# Side-chain requirements of a nanobody interface with a DUF2007 protein

The target is a DUF2007 domain-containing protein from Acidobacteriota: MKSLDLIAVSTFRSTADARMAKGILDEAGIESMIRSDNAGGMYPAIAGADLLVRAEDGERAAHALQRRHHRSQRQ

The starting binder is a nanobody (VHH): QWQLVESGGGLVQAGGSLRLSCTASGFDIRIYEMGWYRQTAGNEREWVAFIDIASGTHYADSVEGRFTISRDNAKNTVYLQMNSLKPEDTAVYYCAAIRRTFRAGDVEEYWGQGTPVTVSS

Folding the sequences together gives this model.
């Protein structure tokens, strides 16, 4: 409903890794935000840095992050 | 109505393997973080593994290298492959589906009823 309905598309153990992933979404034209504070403390598995996207962008963002595995293999 | 159903638990000897499955009905796991938790008698439920919406995987230190979480969104199912099992892995294993929405203020969480795993020495 609202543009503030954000979901965590991927979680990282460090902010640096989250920033690298955000760069991939930036290149794909997908608006994203990193949240590194306690995300409400509901589940221990959620600790760390979350990469957030609009809910409607979730699948597109997931695919963009998955494609990264092939991009740098050739060197 | 939503439901998560775990299966694949049982009795296995130390060093053995089991594969747990968790199938969802009533909602689409494609947009959920999916996790496995376990609980032994008299203790708090312990996080084991989770897989994020982009299929990134995360593990508790005690199981990393031995357990593998995966998802098959087309089958609405999440798996936990447990290798090199130890007696301390004995527990009831629970599947969970979590959707965190920020600024909207809600966490949706769904839990299965659990599947017991016993690892004998």
């Amino acid at each position: 409903m609202k543009s503030l309905d954000l979901i965590a598309v991927s979680t990282f153990r460090s902010t640096a890794d989250a920033r690298m992933a955000k760069g991939i979404l930036d290149e794909a034209g997908i608006e994203s935000m990193i949240r590194s504070d306690n995300a409400g403390g509901m589940y221990p598995a959620i600790a760390g840095a979350d990469l957030l996207v609009r809910a409607e962008d979730g699948e597109r963002a997931a695919h963009a992050l998955q494609r990264r595995h092939h991009r740098s293999q050739r060197q | 109505q939503w439901q998560l159903v775990e299966s694949g638990g049982g009795l296995v000897q130390a060093g053995g393997s089991l594969r747990l499955s968790c199938t969802a009905s009533g909602f689409d796991i494609r947009i959920y973080e999916m996790g496995w938790y376990r609980q032994t008698a008299g203790n708090e439920r312990e996080w084991v593994a989770f897989i994020d919406i982009a299929s990134g995987t995360h593990y508790a230190d005690s199981v990393e290298g031995r357990f593998t979480i995966s998802r098959d969104n087309a089958k609405n199912t999440v798996y936990l492959q447990m290798n090199s099992l130890k007696p301390e892995d004995t527990a009831v294993y629970y599947c969970a589906a979590i959707r965190r929405t920020f600024r909207a203020g809600d966490v949706e969480e769904y839990w299965g009823q659990g599947t017991p795993v016993t690892v004998s020495s």

Numbering is sequential along each chain and follows no antibody scheme. The site centers on the target strand I7–T11, with neighboring strands supplying M33, R35, D50 and L52. Around it lie a helix bearing G58, E59, A62, L65 and Q66, and loops bearing D5, L6, R13, M42, Y43 and I46. Initially, the nanobody's CDR1 meets the helix, CDR2 pairs with the backbone of target V9, and CDR3 pairs with that of target L6.

All structures and binding outcomes here come from prediction, and none has been measured. Each mutant is made from, and compared with, the best design so far, called the template.

## 1. I53T+S55R

In CDR2, I53 rests against target V9 and pairs with its backbone, while S55 hydrogen-bonds to target Q66. The mutant ranks far lower than the template. It cannot be placed reliably on the target. Either the loss of nonpolar surface at 53 or the bulky cation at 55 could be responsible.

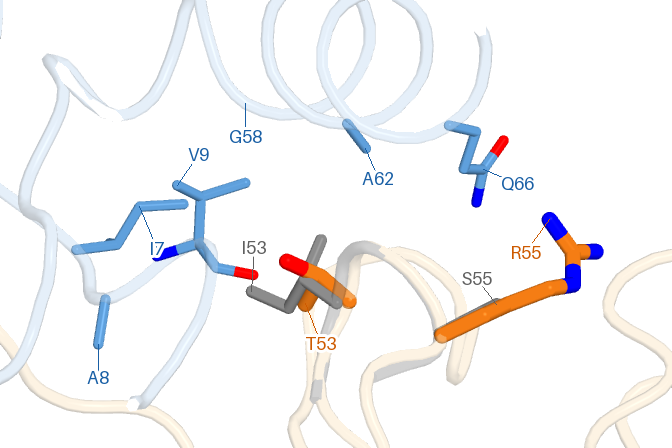
I53T+S55R overlaid on the template's pose, with old side chains in gray, new ones in orange, and target residues, including V9, A62 and Q66, in blue. Each close-up shows one of several predicted models, with close polar atoms joined by dashes; the discussion ignores those that don't recur across predictions.

## 2. A54Y+R100N

Binder A54 nestles among target V9, A62 and L65, and R100 in CDR3 forms a salt bridge with target D50. Together the mutations are computed to be strongly unfavorable, and no dependable complex emerges. Tyrosine may crowd the helix, and asparagine cannot preserve the charge pair, but their effects are not separated.

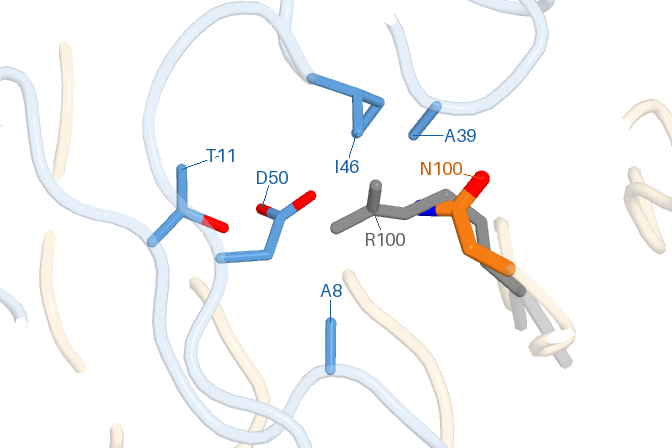
R100N overlaid on the template's pose, near target A8, T11 and D50.

## 3. R100F

Binder R100, the partner of target D50, now changes alone. This mutant ranks far lower and has no well-defined binding mode. A long, flexible cation apparently suits this position better than a rigid, neutral ring.

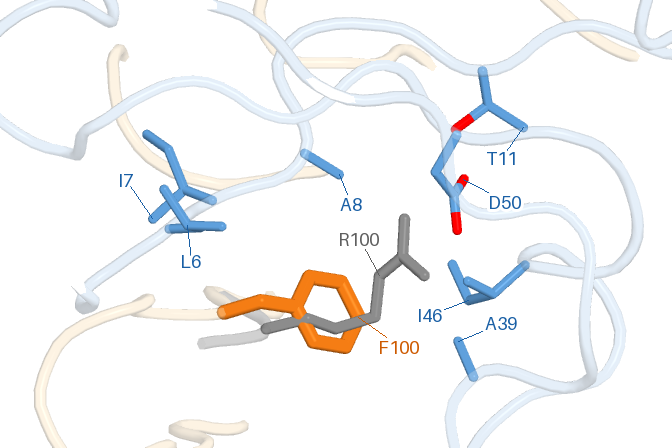
R100F superimposed on the template's pose, among target A8, A39, I46 and D50.

## 4. A104N

A104 in CDR3 only grazes target L4 and D5. The ranking is essentially unchanged, and the template is retained. The asparagine finds no lasting partner, while binder H58 gains contact with target I46 and binder F50 loses contact with target T11. Position 104 seems too peripheral for this substitution to matter.

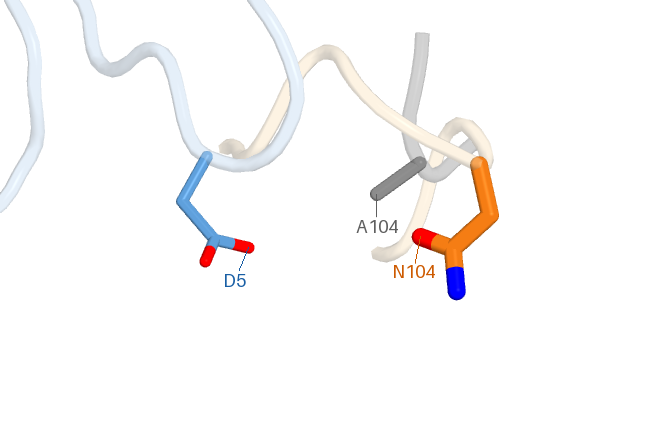
A104N beside target D5.

## 5. D52Y

D52 in CDR2 lies against target S10, hydrogen-bonding to it and to the backbone of T11. Tyrosine is computed to be highly unfavorable here, leaving the nanobody's placement uncertain. A compact carboxylate can accept hydrogen bonds close to the strand, in a geometry that a large phenol probably cannot reproduce.

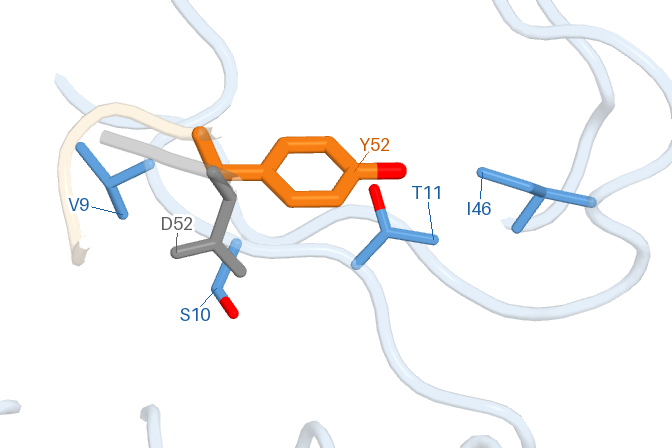
D52Y with target V9, S10, T11 and I46.

## 6. E33Y

E33 in CDR1 makes only marginal contact with target A8 and T11. The mutant ranks higher and becomes the template. The new tyrosine lies against target A8, V9, S10 and Y43, and hydrogen-bonds to the backbone of S10 and T11 and to the T11 side chain. Elsewhere, binder E64 gains a salt bridge with target R13. Tyrosine plausibly suits this strand because its ring covers the surface while its hydroxyl satisfies exposed polar groups.

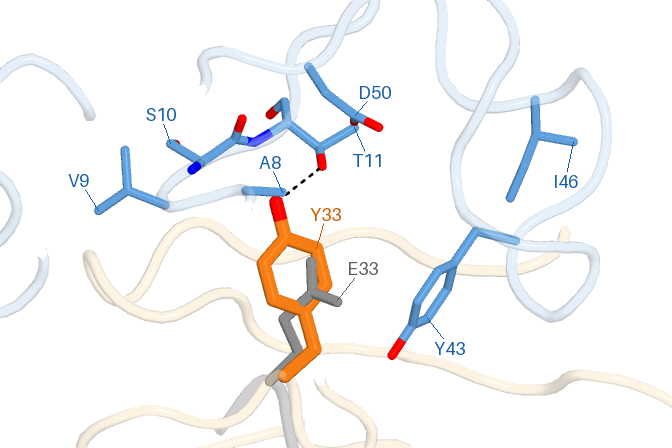
E33Y with target A8, V9, S10, T11 and Y43.

## 7. R100F+R103M

In the new template, binder R100 only brushes target L6–A8, A39 and G40, and binder R103 skims target L4 and D5. Replacing both arginines gives a mutant that ranks far lower, with no trustworthy docked arrangement. Such light contacts do not explain so large a drop. Since R100F alone is also strongly unfavorable in the starting design, R100 may contribute more than a salt bridge.

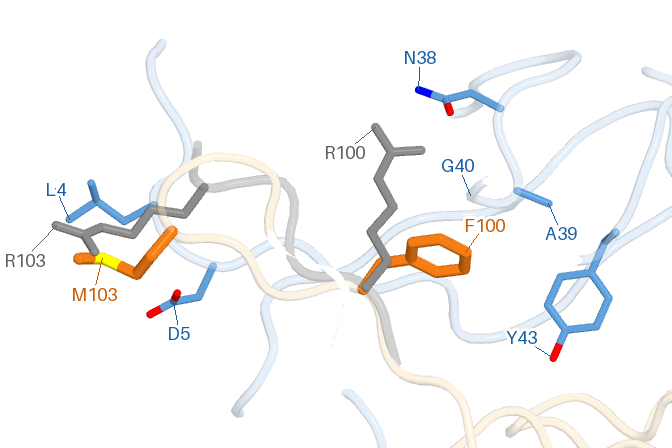
R100F+R103M overlaid on the template's pose, near target L4, D5, A39 and G40.

## 8. H58W

H58 in CDR2 contacts target T11 and F12 and hydrogen-bonds to the T11 backbone. The mutation is computed to be unfavorable. Tryptophan spreads across target T11, F12, R13 and I46 but lacks the hydrogen bond. Binder F50 also loses target T11, and binder E64 loses its salt bridge to target R13. The wider coverage apparently fails to repay the lost polar interactions.

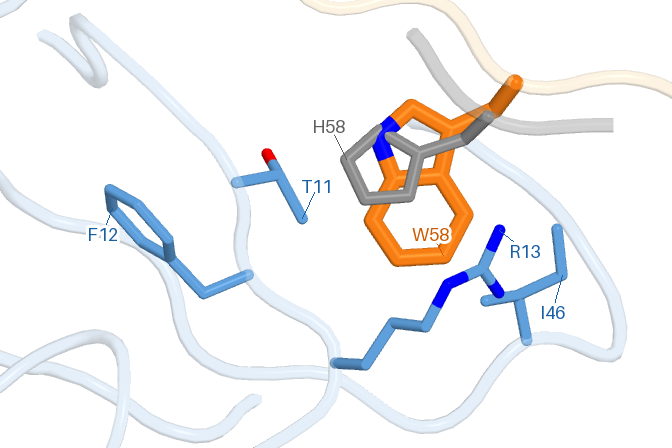
H58W beside target T11, F12, R13 and I46.

## 9. F102L

F102 in CDR3 pairs with the backbone of target L6 and leans on L6, R35 and L52. Leucine ranks higher and is carried forward. It keeps the backbone pairing and sits against target L6 and M33. Binder R100 now pairs with the backbone of target A8 and touches Y43, although it also approaches the like charge of target R35. The smaller side chain may let CDR3 settle more closely along the strand.

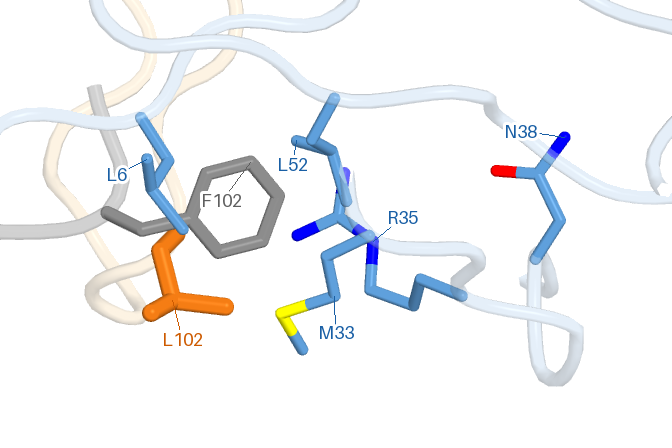
F102L among target L6, M33, R35 and L52.

## 10. R99W+E109A

Within CDR3, R99 lies against target I7, whereas E109 scarcely reaches target M42. The pair is computed to be strongly unfavorable and yields no credible complex. Adding an indole or removing the charges might disturb the loop's conformation, but neither mutation can be singled out.

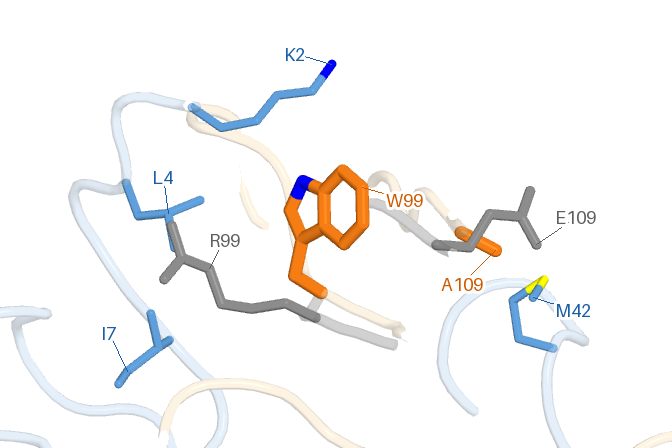
R99W+E109A with target K2, L4, I7 and M42.

## 11. I31L+R103S

I31 in CDR1 lightly touches target E59, and R103 in CDR3 has no persistent partner in this template. The combination is computed to be favorable, so both mutations enter the template. Binder L31 meets the target helix at G58, while binder S103 hydrogen-bonds to target D5 through both backbone and side chain. Target M42 gains contact with binder E108 but loses its contact with binder W111 and its backbone hydrogen bond to binder Y37. A better fit against the helix, a short hydroxyl donor beside the aspartate, or both could account for the gain.

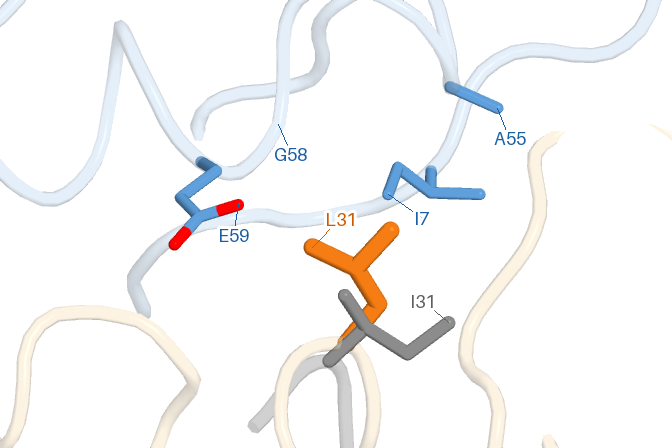
I31L near target I7, A55, G58 and E59.

## 12. Y33F

Binder Y33 covers target A8 and S10 and hydrogen-bonds to S10 and T11. Without its hydroxyl, the design ranks lower. Phenylalanine still lies over target A8, V9 and S10, but the hydrogen bonds are gone. Among other shifts, binder W47 and F50 lose target Y43, while binder L102 gains contacts with target R35 and L52. The comparison suggests that the hydroxyl supplies something the ring alone cannot.

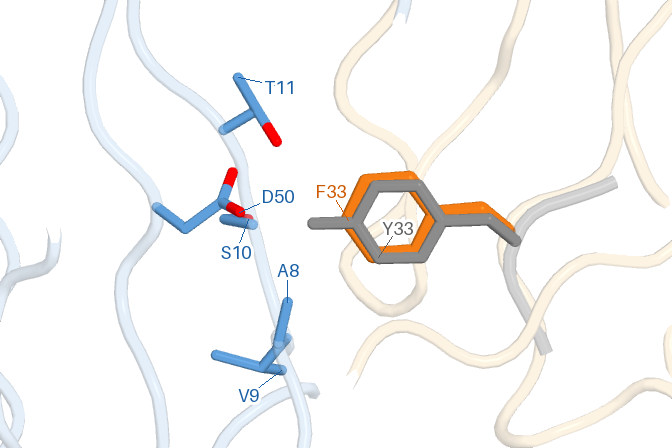
Y33F beside target A8, V9, S10 and T11.

## 13. S55G

S55 in CDR2 now has only a glancing contact with target Q66. The mutant ranks about level with the template and is not adopted. Glycine remains just within reach of Q66, while binder W47 and H58 lose target I46 and binder E108 loses target M42. The serine side chain appears to contribute little in this background.

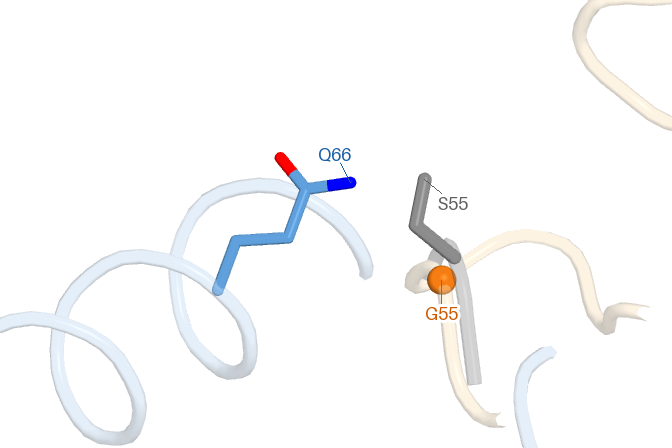
S55G next to target Q66.

## 14. F50Y+R100T

Binder F50 contacts target T11, Y43 and I46. Binder R100 lies along target A8, pairs with its backbone, and forms a salt bridge with D50 despite the nearby target R35. The double mutant ranks far lower, and its position on the target is unresolved. The result agrees with the other replacements of R100, although a hydroxyl added to the largely nonpolar surroundings of F50 could also be costly.

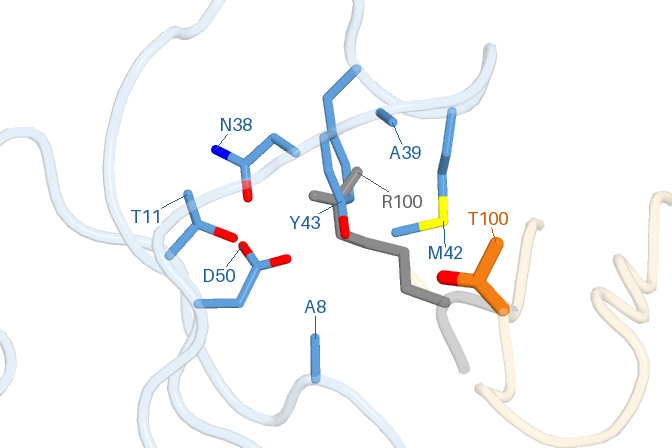
R100T among target A8, T11, Y43 and D50.

## 15. Y33R+I98F

Binder Y33 engages target A8, S10 and T11, and I98 in CDR3 rests on target Y43. These mutations are computed to be highly unfavorable. The new phenylalanine still meets Y43, but the arginine hardly reaches T11. Binder L31 and I53 gain contact with target I7, whereas binder R100 loses target A8 and binder E64 loses target R13. The interface seems to shift, perhaps because the tyrosine is missing, though extra bulk at 98 may contribute.

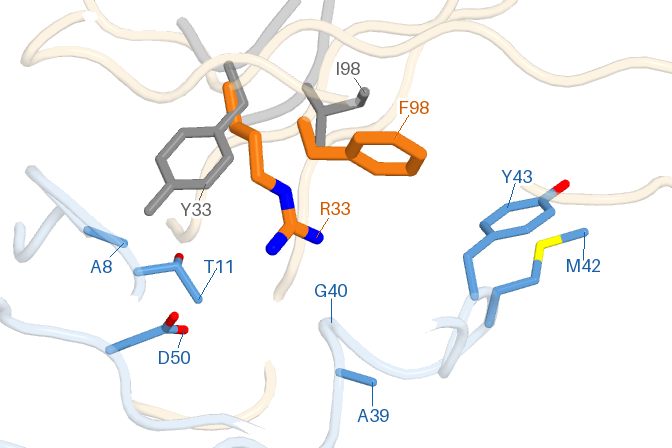
Y33R+I98F with target A8, T11, Y43 and D50.

## 16. Y33H

Histidine replaces binder Y33, which covers the target strand and hydrogen-bonds at S10 and T11. The mutant ranks far lower, with no reliable orientation on the target. Although histidine is aromatic and can form hydrogen bonds, it is shorter and more polar, so it may reproduce neither the reach nor the packing of tyrosine.

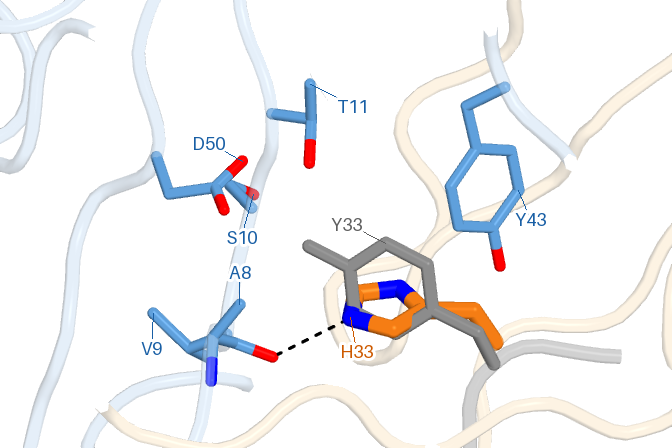
Y33H near target A8, S10, T11 and Y43.

## 17. A54T

Binder A54 pairs with the backbone of target V9 and fits against A62 and L65 on the helix. Threonine is computed to be strongly unfavorable. It keeps the helix contacts and hydrogen-bonds to target S10, but the V9 pairing disappears. CDR3 also adjusts, gaining contacts with target I7 and R35 while S103 loses its hydrogen bonds to target D5. A branched side chain probably pushes CDR2 off the strand edge, a size limit consistent with the mutant containing A54Y.

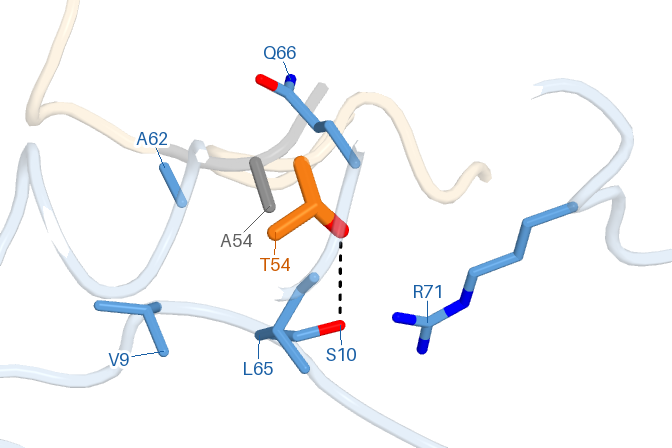
A54T among target V9, S10, A62 and L65.

## The final design and what the target favors

The best design carries I31L+E33Y+F102L+R103S. It ranks far higher than the starting nanobody, and its interface is predicted with moderate confidence.

Its sequence is: QWQLVESGGGLVQAGGSLRLSCTASGFDIRLYYMGWYRQTAGNEREWVAFIDIASGTHYADSVEGRFTISRDNAKNTVYLQMNSLKPEDTAVYYCAAIRRTLSAGDVEEYWGQGTPVTVSS

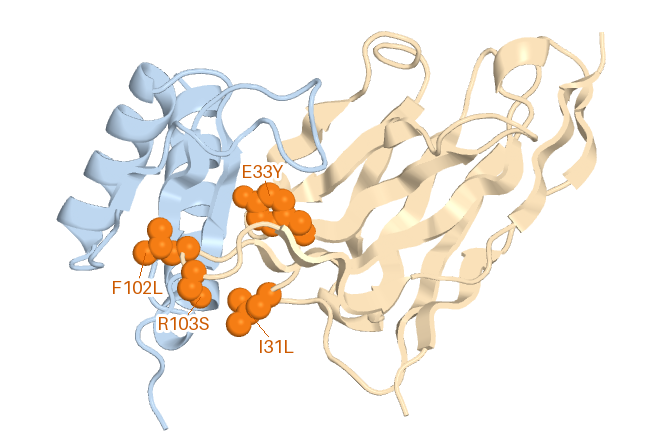
The final complex, with the target in pale blue, the binder in pale orange, and side chains that differ from the start as orange spheres.

The predictions favor a binder whose backbone pairs with the target's L6–V9 segment, through binder positions 53 and 54 at V9, 100 at A8, and 102 at L6. Target S10 and T11 call for well-placed polar groups, supplied by binder Y33, D52 and H58. Tyrosine is preferred over every alternative tried at 33, apparently for both its ring and its hydroxyl.

Size matters beside these backbone pairings: alanine is favored at binder position 54, and leucine over phenylalanine at 102. Arginine is favored at 100, near target D50, and every mutant lacking it ranks far lower. At the edges, binder L31 against the helix and S103 beside target D5 are supported only as a pair. Binder Y37, W47, F50 and I98 cover the target's M42, Y43 and I46 loop with largely nonpolar surface, although none is tested alone.

The predictions argue against added bulk at binder positions 52, 54 and 58, and against trading hydrogen bonds to the strand for broader contact. The peripheral mutations S55G and A104N are tolerated but offer no expected gain in binding.